The target is a Rho termination factor-like N-terminal domain-containing protein, possibly a single domain of it. The site is a helical surface with adjoining loops, where charged and hydrophobic side chains mix.

Target sequence: MRLIKDNVERVADGEQADKLKALGFQEIGSTATETVGSEDKSPDKMSVAELKSLAKKKGIEGAGSLTKAELLAVLKDVTMDD

Starting antibody Fv: VH: EVQLVQSGPELKKPGASVKVSCKASGYTFTDNIINWVRQAPGQGLEWMGWIYTGTGETTYADDFKGRFVFSLDTSVSTAYLQISSLKAEDTAVYYCERFGLRLNWGQGTLVTVSS VL: DIQVTQSPSSLSASVGDRVTITCITSTDEPPFFNWYQQKPGKVPKLLISGAKRLQPGVPSRFSGSGSGTDFTLTISSLQPEDVATYYCLQMRDGLYTFGQGTKVEIK

Predicted complex (target, then binder):
Amino acid sequence: MRLIKDNVERVADGEQADKLKALGFQEIGSTATETVGSEDKSPDKMSVAELKSLAKKKGIEGAGSLTKAELLAVLKDVTMDD
Amino acid sequence: EVQLVQSGPELKKPGASVKVSCKASGYTFTDNIINWVRQAPGQGLEWMGWIYTGTGETTYADDFKGRFVFSLDTSVSTAYLQISSLKAEDTAVYYCERFGLRLNWGQGTLVTVSS
Amino acid sequence: DIQVTQSPSSLSASVGDRVTITCITSTDEPPFFNWYQQKPGKVPKLLISGAKRLQPGVPSRFSGSGSGTDFTLTISSLQPEDVATYYCLQMRDGLYTFGQGTKVEIK
């Protein structure tokens, strides 16, 4: 299977794929639902760039103009809505 | 449910101080933003600034730098607005508002400043 | 310093009319953008967050659109209960600016 984290791709199977997933790699090229990139990080530990990317992925218009504190607040509400 | 409950109306004389409270419930208070918004009688909404409930960091609109102070007591999930040296033009309804995609306004606190 | 121009300042329309309220920002990068409704004597209520996200419990006749500098709130079929003042809010880099409001009335 093909796995990706932070623009780094690895090809692995079996136990190696499990290790990579535990390190935050996510499967691509399958029917797997793309998870929010914060699965292996709490939002508090994410950079502003990571938070903006996550907000854009969640369809939050104008998130590029938000501060970190605002992004954290908005992303909490997305999980409550979903 | 998410609720912001503000303290009751205040009648003050010029030169006095007032402290408006905004108690939050129904959500995790920390790592959120509380906005303060003023509405003078017959006027529009005016953003005063916000406080980040994770650290107590504040941002004030230019017109509210000075006599207006935001604070927190996280042990009771409460935000405060203190206004010192009250002037007649401070007469307004003061709202707290939780920033987010789903936000609630407090019910407003009327502060009346008259001699 | 940041400017938002809301128009019109007031409007009067008939029940069933399509009503559009516009806010124009002064910058190139799209802000985070909300629409609020305030009925007479009531607290403001969030209708739309992030330009397009309709809040739970808000009737589907309300919609938000726009990007860049032009943002609109549309009421597809005005109802008597929609009599209110409507405000946009621009949020950019931790600084917020309300539009001046649009008072909506029924003819």

Numbering runs sequentially along each chain. Nothing here is measured in a lab: the structures are predicted, and each effect is called from a model's assessment of the interface. Each candidate is built on, and compared with, the baseline, the best design so far.

The first candidate, heavy-chain Arg102Glu + light-chain Gly94Tyr, scores below the starting design. Arg102, in CDR-H3, forms a salt bridge with target Asp81 and a backbone hydrogen bond to Asp77, while Gly94, in CDR-L3, grazes target Thr67 and Glu70. The candidate cannot be placed reliably, so charge repulsion from glutamate and crowding by tyrosine are only guesses.

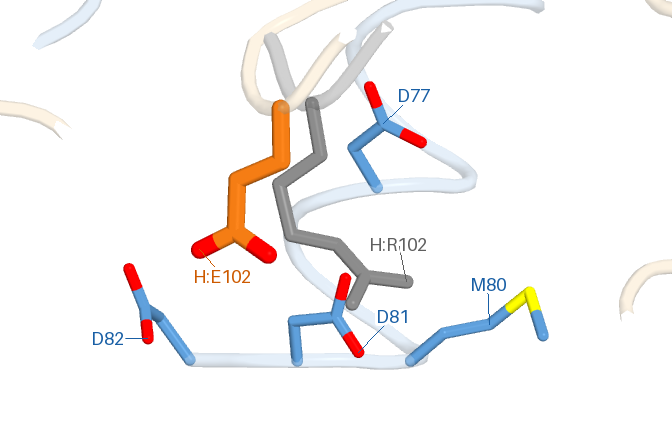
Heavy-chain Arg102Glu near target Asp77, Met80, Asp81 and Asp82, with the old side chain gray, the new one orange and target residues blue. Dashes in these pictures mark polar contacts in a single prediction; the discussion ignores those that don't recur across predictions.

Heavy-chain Gly54Lys + light-chain Ala51Thr is predicted to bind more tightly. Neither original residue has a steady contact. Now Lys54, in CDR-H2, just reaches target Asp44, and Thr51, in CDR-L2, brushes target Glu61. Lysine's charge plausibly suits the aspartate, though either mutation could be responsible. Both enter the baseline.

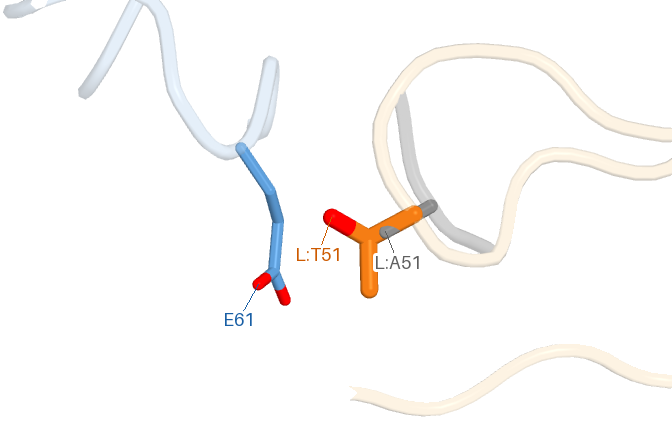
Light-chain Ala51Thr beside target Glu61.

Light-chain Arg92Leu + Asp93Asn scores about level with the baseline, which stays. Leucine gives up arginine's hydrogen bond to target Ser65. Position 93 keeps its own bond to Ser65, which runs backbone to backbone and needs no particular side chain.

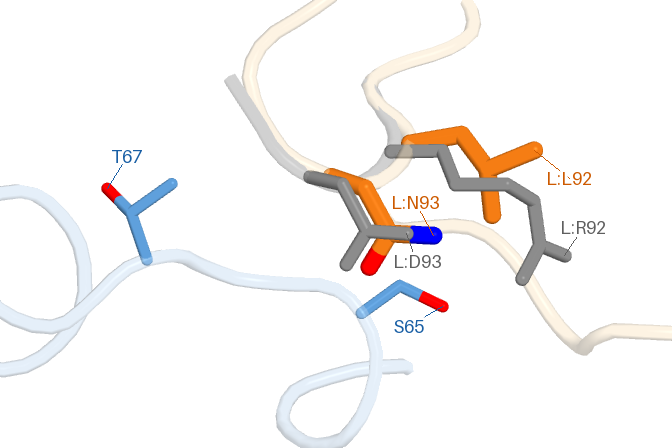
Light-chain Arg92Leu and Asp93Asn near target Ser65 and Thr67.

Heavy-chain Leu101His + light-chain Pro31Asp is expected to be a weaker binder. Leu101 packs against target Val74, Asp77 and Val78, whereas the more polar histidine only skims Asp77 and Met80. Light-chain Asp31 sits closer against target Ser65, and light-chain Phe32 gains hydrogen bonds, but the salt bridge from heavy-chain Arg102 to target Asp81 disappears. The weakened CDR-H3 contacts probably outweigh the gains.

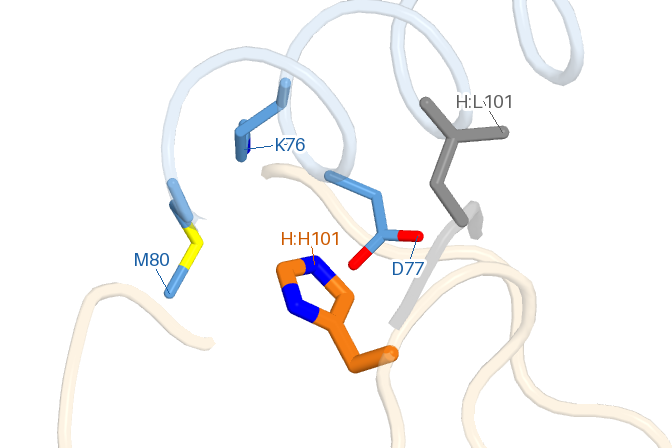
Heavy-chain Leu101His near target Lys76, Asp77 and Met80, with the old binder laid onto the new pose.

With heavy-chain Gly100Ala + light-chain Gly94Asn, the design scores far below the baseline. Both positions touch the target only lightly before and after, and heavy-chain Leu101 stops packing against target Asp77. That hardly explains so large a drop. These loops may need glycine's small size or backbone freedom.

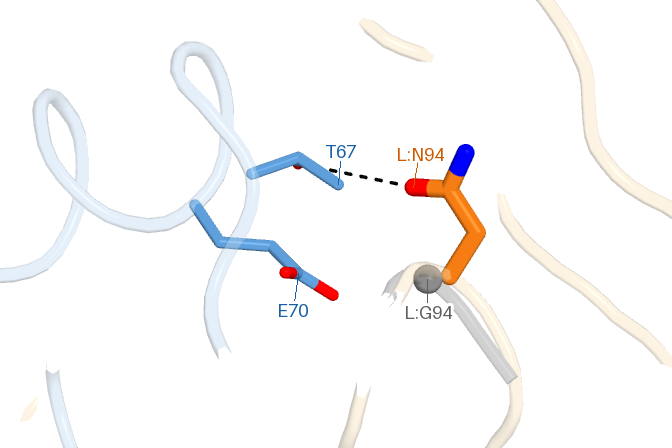
Light-chain Gly94Asn beside target Thr67 and Glu70.

Heavy-chain Tyr52Phe + light-chain Phe32Leu is predicted to bind more weakly. Phe52 keeps tyrosine's contact with target Ala69 and adds Leu72. In CDR-L1, however, Phe32 lies across target Ile60, Gly62 and Leu66, and the smaller leucine retains only Leu66. Heavy-chain Leu101 also loses target Val78, so reduced hydrophobic packing is a likely cause.

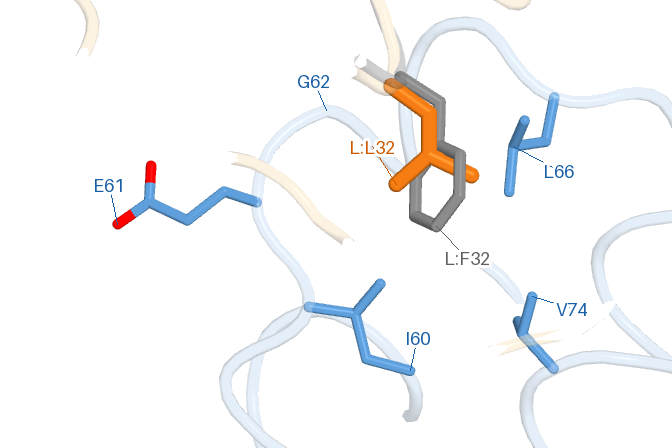
Light-chain Phe32Leu among target Ile60, Glu61, Gly62, Leu66 and Val74.

The next candidate, heavy-chain Leu101Thr + light-chain Phe32Met, scores below the baseline. Threonine still meets target Val74 and Val78 and keeps the backbone bond to Asp77, though it no longer packs against that residue. Methionine reaches the same partners as phenylalanine. With so little contact lost, the cause is unclear; a shorter branch and a flexible chain may fit less snugly.

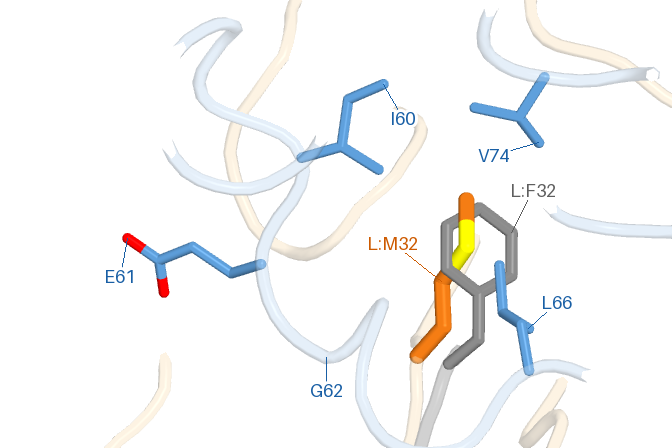
Light-chain Phe32Met among target Ile60, Glu61, Gly62, Leu66 and Val74.

Heavy-chain Asp31Asn + light-chain Gly94Asp is expected to be a much weaker binder. Position 31, in CDR-H1, loses its negative charge near target Lys76, which it only grazes in this baseline. Asp94 brings a negative charge near target Glu70. Both changes look electrostatically unfavorable, but the contacts change little, and neutral asparagine at 94 also accompanies a large drop.

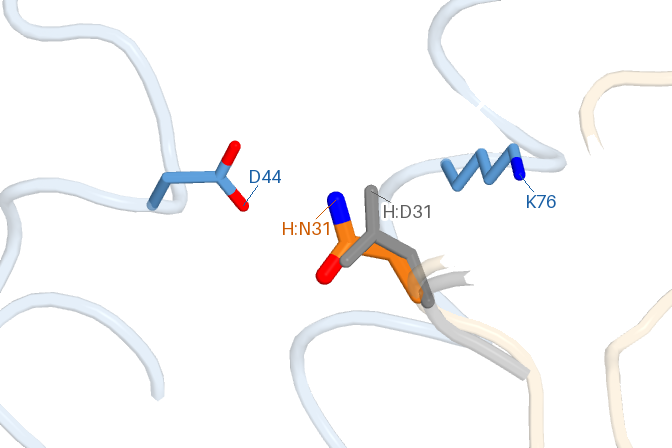
Heavy-chain Asp31Asn near target Asp44 and Lys76.

Light-chain Arg53Leu + Tyr96Phe scores below the baseline. Arg53, in CDR-L2, forms a salt bridge with target Asp81, while leucine finds no steady partner. Phe96 still rests against target Glu70 but lacks the hydroxyl for tyrosine's hydrogen bond. Either lost polar contact could account for the decline.

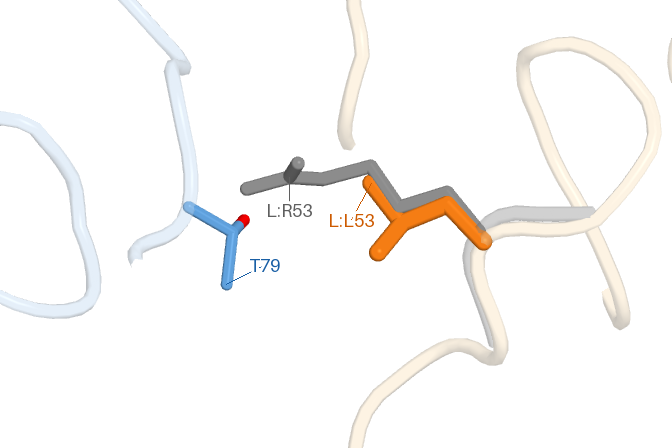
Light-chain Arg53Leu with target Thr79, the old binder laid onto the new pose.

For heavy-chain Arg102Asn + light-chain Gly50Arg, the prediction is weaker binding. Short, neutral asparagine loses both the salt bridge to target Asp81 and the backbone bond to Asp77. Arg50 gains packing against target Ile60, apparently without compensating. As in the glutamate candidate, the result fits a preference for a long, positive side chain at heavy-chain 102.

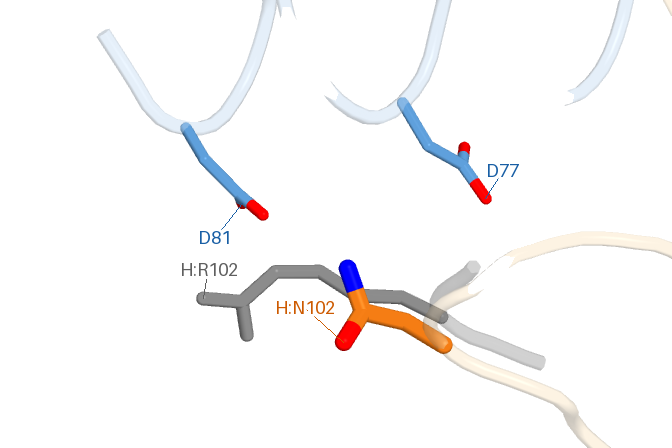
Heavy-chain Arg102Asn beside target Asp77 and Asp81.

Heavy-chain Asp31Gln + light-chain Phe32Lys scores far below the baseline. Glutamine gains hydrogen bonds to target Asp44 and Lys76, although it gives up aspartate's charge. Lys32 keeps target Gly62 and Leu66 but loses Ile60. Placing a charge on this hydrophobic patch may be costly, and the new hydrogen bonds do not rescue the candidate.

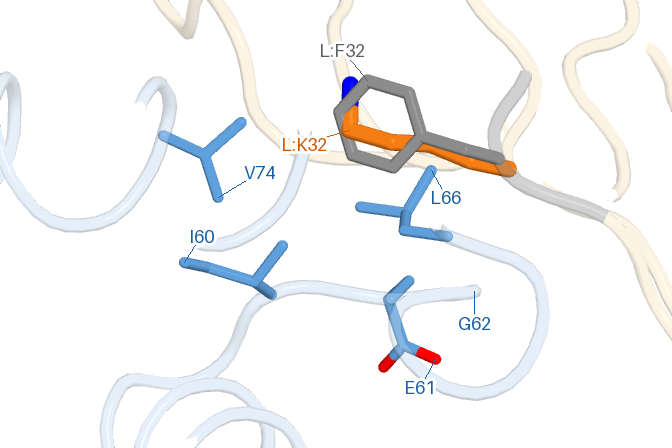
Light-chain Phe32Lys among target Ile60, Glu61, Gly62, Leu66 and Val74.

Light-chain Gly94Leu + Tyr96Asn is predicted to bind much more weakly. The baseline's Tyr96 packs against and hydrogen-bonds to target Glu70, with Gly94 close by. The candidate has no trustworthy pose, so its contacts are unknown. Aromatic, neutral polar, acidic and aliphatic replacements at 94 all accompany losses, suggesting that glycine matters, although each comes with another mutation.

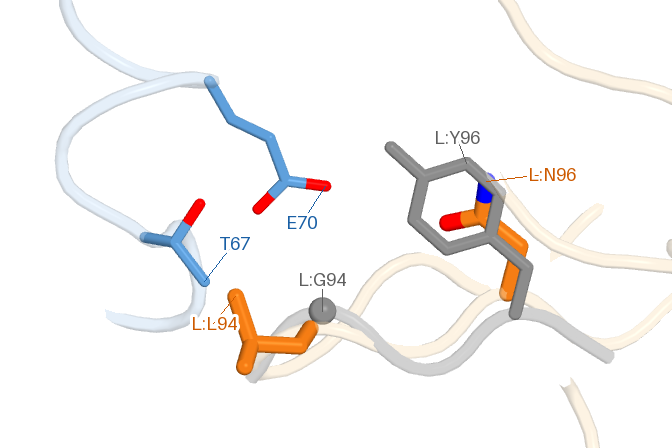
Light-chain Gly94Leu and Tyr96Asn near target Thr67 and Glu70, with the candidate laid onto the baseline's pose.

Heavy-chain Phe99Leu + light-chain Thr51Val is expected to be a weaker binder. Phe99 covers target Glu70, Ala73 and Val74, and leucine falls short of Val74. Val51 brushes target Glu61 much as threonine does. The light chain gains some contacts elsewhere, but losing the ring's coverage of the helix is the more evident explanation.

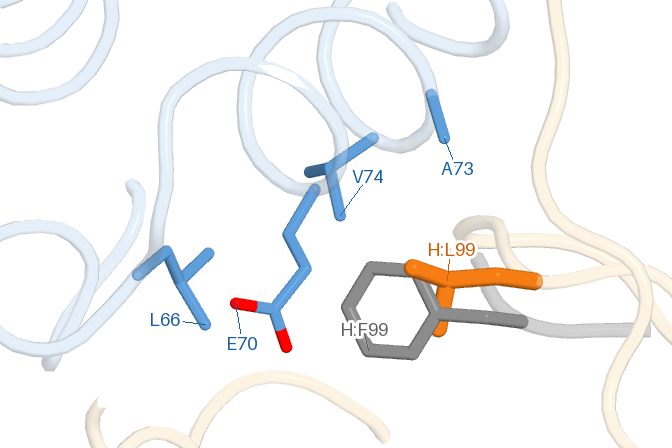
Heavy-chain Phe99Leu near target Leu66, Glu70, Ala73 and Val74.

Heavy-chain Leu103Thr + light-chain Asp93Asn scores above the baseline. Position 103 has no steady target contact with either residue, and Asn93 keeps the backbone bond to target Ser65, so the contacts do not explain the gain. Asp93Asn also appears in the level-scoring candidate with Arg92Leu, but never alone, leaving its contribution unsettled. Both mutations are carried forward.

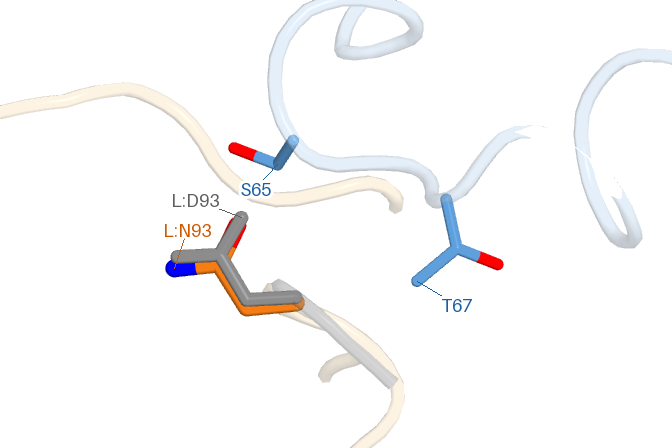
Light-chain Asp93Asn near target Ser65 and Thr67.

Heavy-chain Tyr52Ala + light-chain Gly50Lys scores far below the new baseline. Alanine removes the ring that rests on target Ala69, and lysine adds bulk where glycine grazes target Glu61. No dependable pose emerges to separate these effects, but a positive charge near Glu61 is evidently not enough.

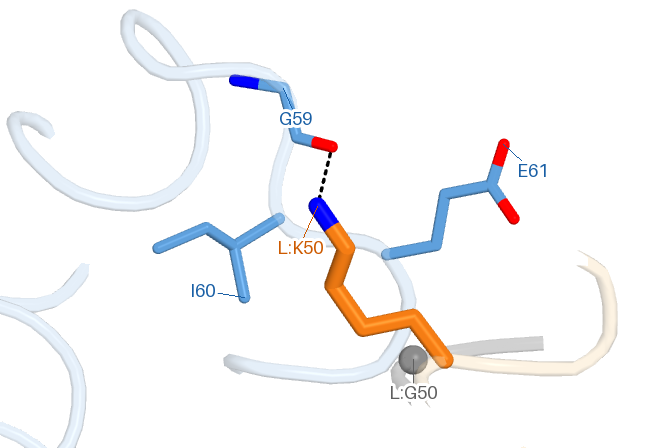
Light-chain Gly50Lys near target Gly59, Ile60 and Glu61.

Heavy-chain Thr53Pro + light-chain Met91Ile is expected to be a stronger binder. Position 53 has no steady contact before or after. Met91 grazes target Ser65, and isoleucine also reaches lightly toward Leu66 and Glu70. Meanwhile heavy-chain Ile33 loses packing against target Ala69 and Glu70, and heavy-chain Leu101 loses Ile60. The contacts offer no clear explanation, though proline may stiffen CDR-H2. Both mutations join the baseline.

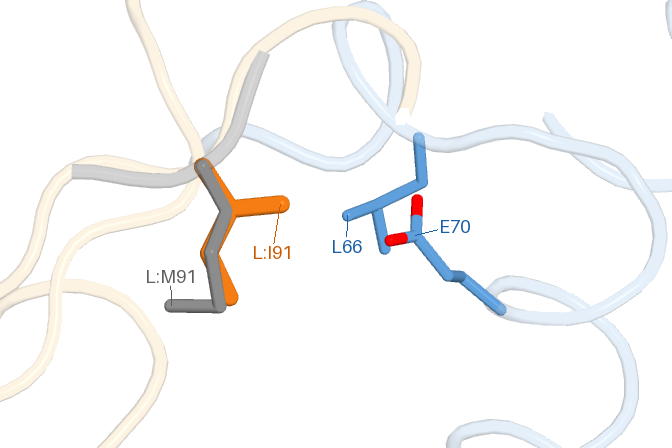
Light-chain Met91Ile near target Leu66 and Glu70, with the old binder laid onto the new pose.

This is the best design overall, carrying heavy-chain Thr53Pro + Gly54Lys + Leu103Thr and light-chain Ala51Thr + Met91Ile + Asp93Asn. It scores far above the start, and its interface is predicted with confidence.

Final sequence: VH: EVQLVQSGPELKKPGASVKVSCKASGYTFTDNIINWVRQAPGQGLEWMGWIYPKTGETTYADDFKGRFVFSLDTSVSTAYLQISSLKAEDTAVYYCERFGLRTNWGQGTLVTVSS VL: DIQVTQSPSSLSASVGDRVTITCITSTDEPPFFNWYQQKPGKVPKLLISGTKRLQPGVPSRFSGSGSGTDFTLTISSLQPEDVATYYCLQIRNGLYTFGQGTKVEIK

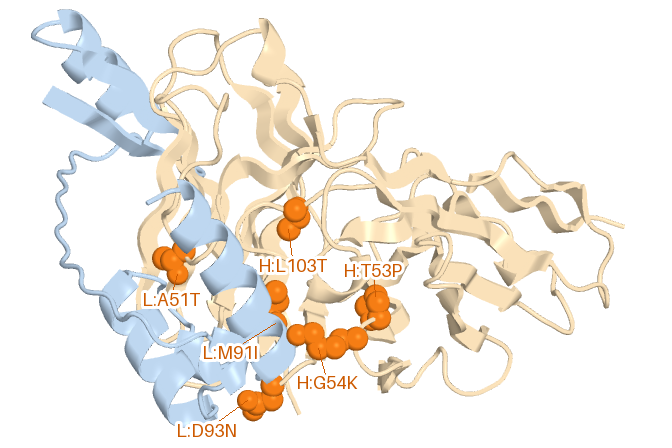
The final complex, with the target pale blue, the binder pale orange and the side chains that differ from the start as orange spheres.

Since the mutations come in pairs, preferences at single positions remain inferences. The predictions favor a hydrophobic center: heavy-chain Phe99 over target Ala73 and Val74, heavy-chain Leu101 against Val74 and Val78, a ring at heavy-chain 52 on Ala69, and light-chain Phe32 across Ile60, Gly62 and Leu66.

Around that center, they favor complementary charges. In the final model, heavy-chain Arg98, Arg102 and Lys54 pair with target Asp77, Asp81 and Asp44, respectively, heavy-chain Asp31 with target Lys76, and light-chain Lys52 with target Glu61. Light-chain Tyr96 hydrogen-bonds to target Glu70, light-chain Arg53 to the backbone of target Lys58, and the backbone at light-chain 30 and 93 to target Ser65.

The predictions argue against shrinking the central side chains or making them polar, removing the charges and hydroxyl that meet the target, and replacing the glycines at light-chain 50 and 94 or heavy-chain 100. The gains come from positions that begin with little or no side-chain contact, while the central residues stay as they are.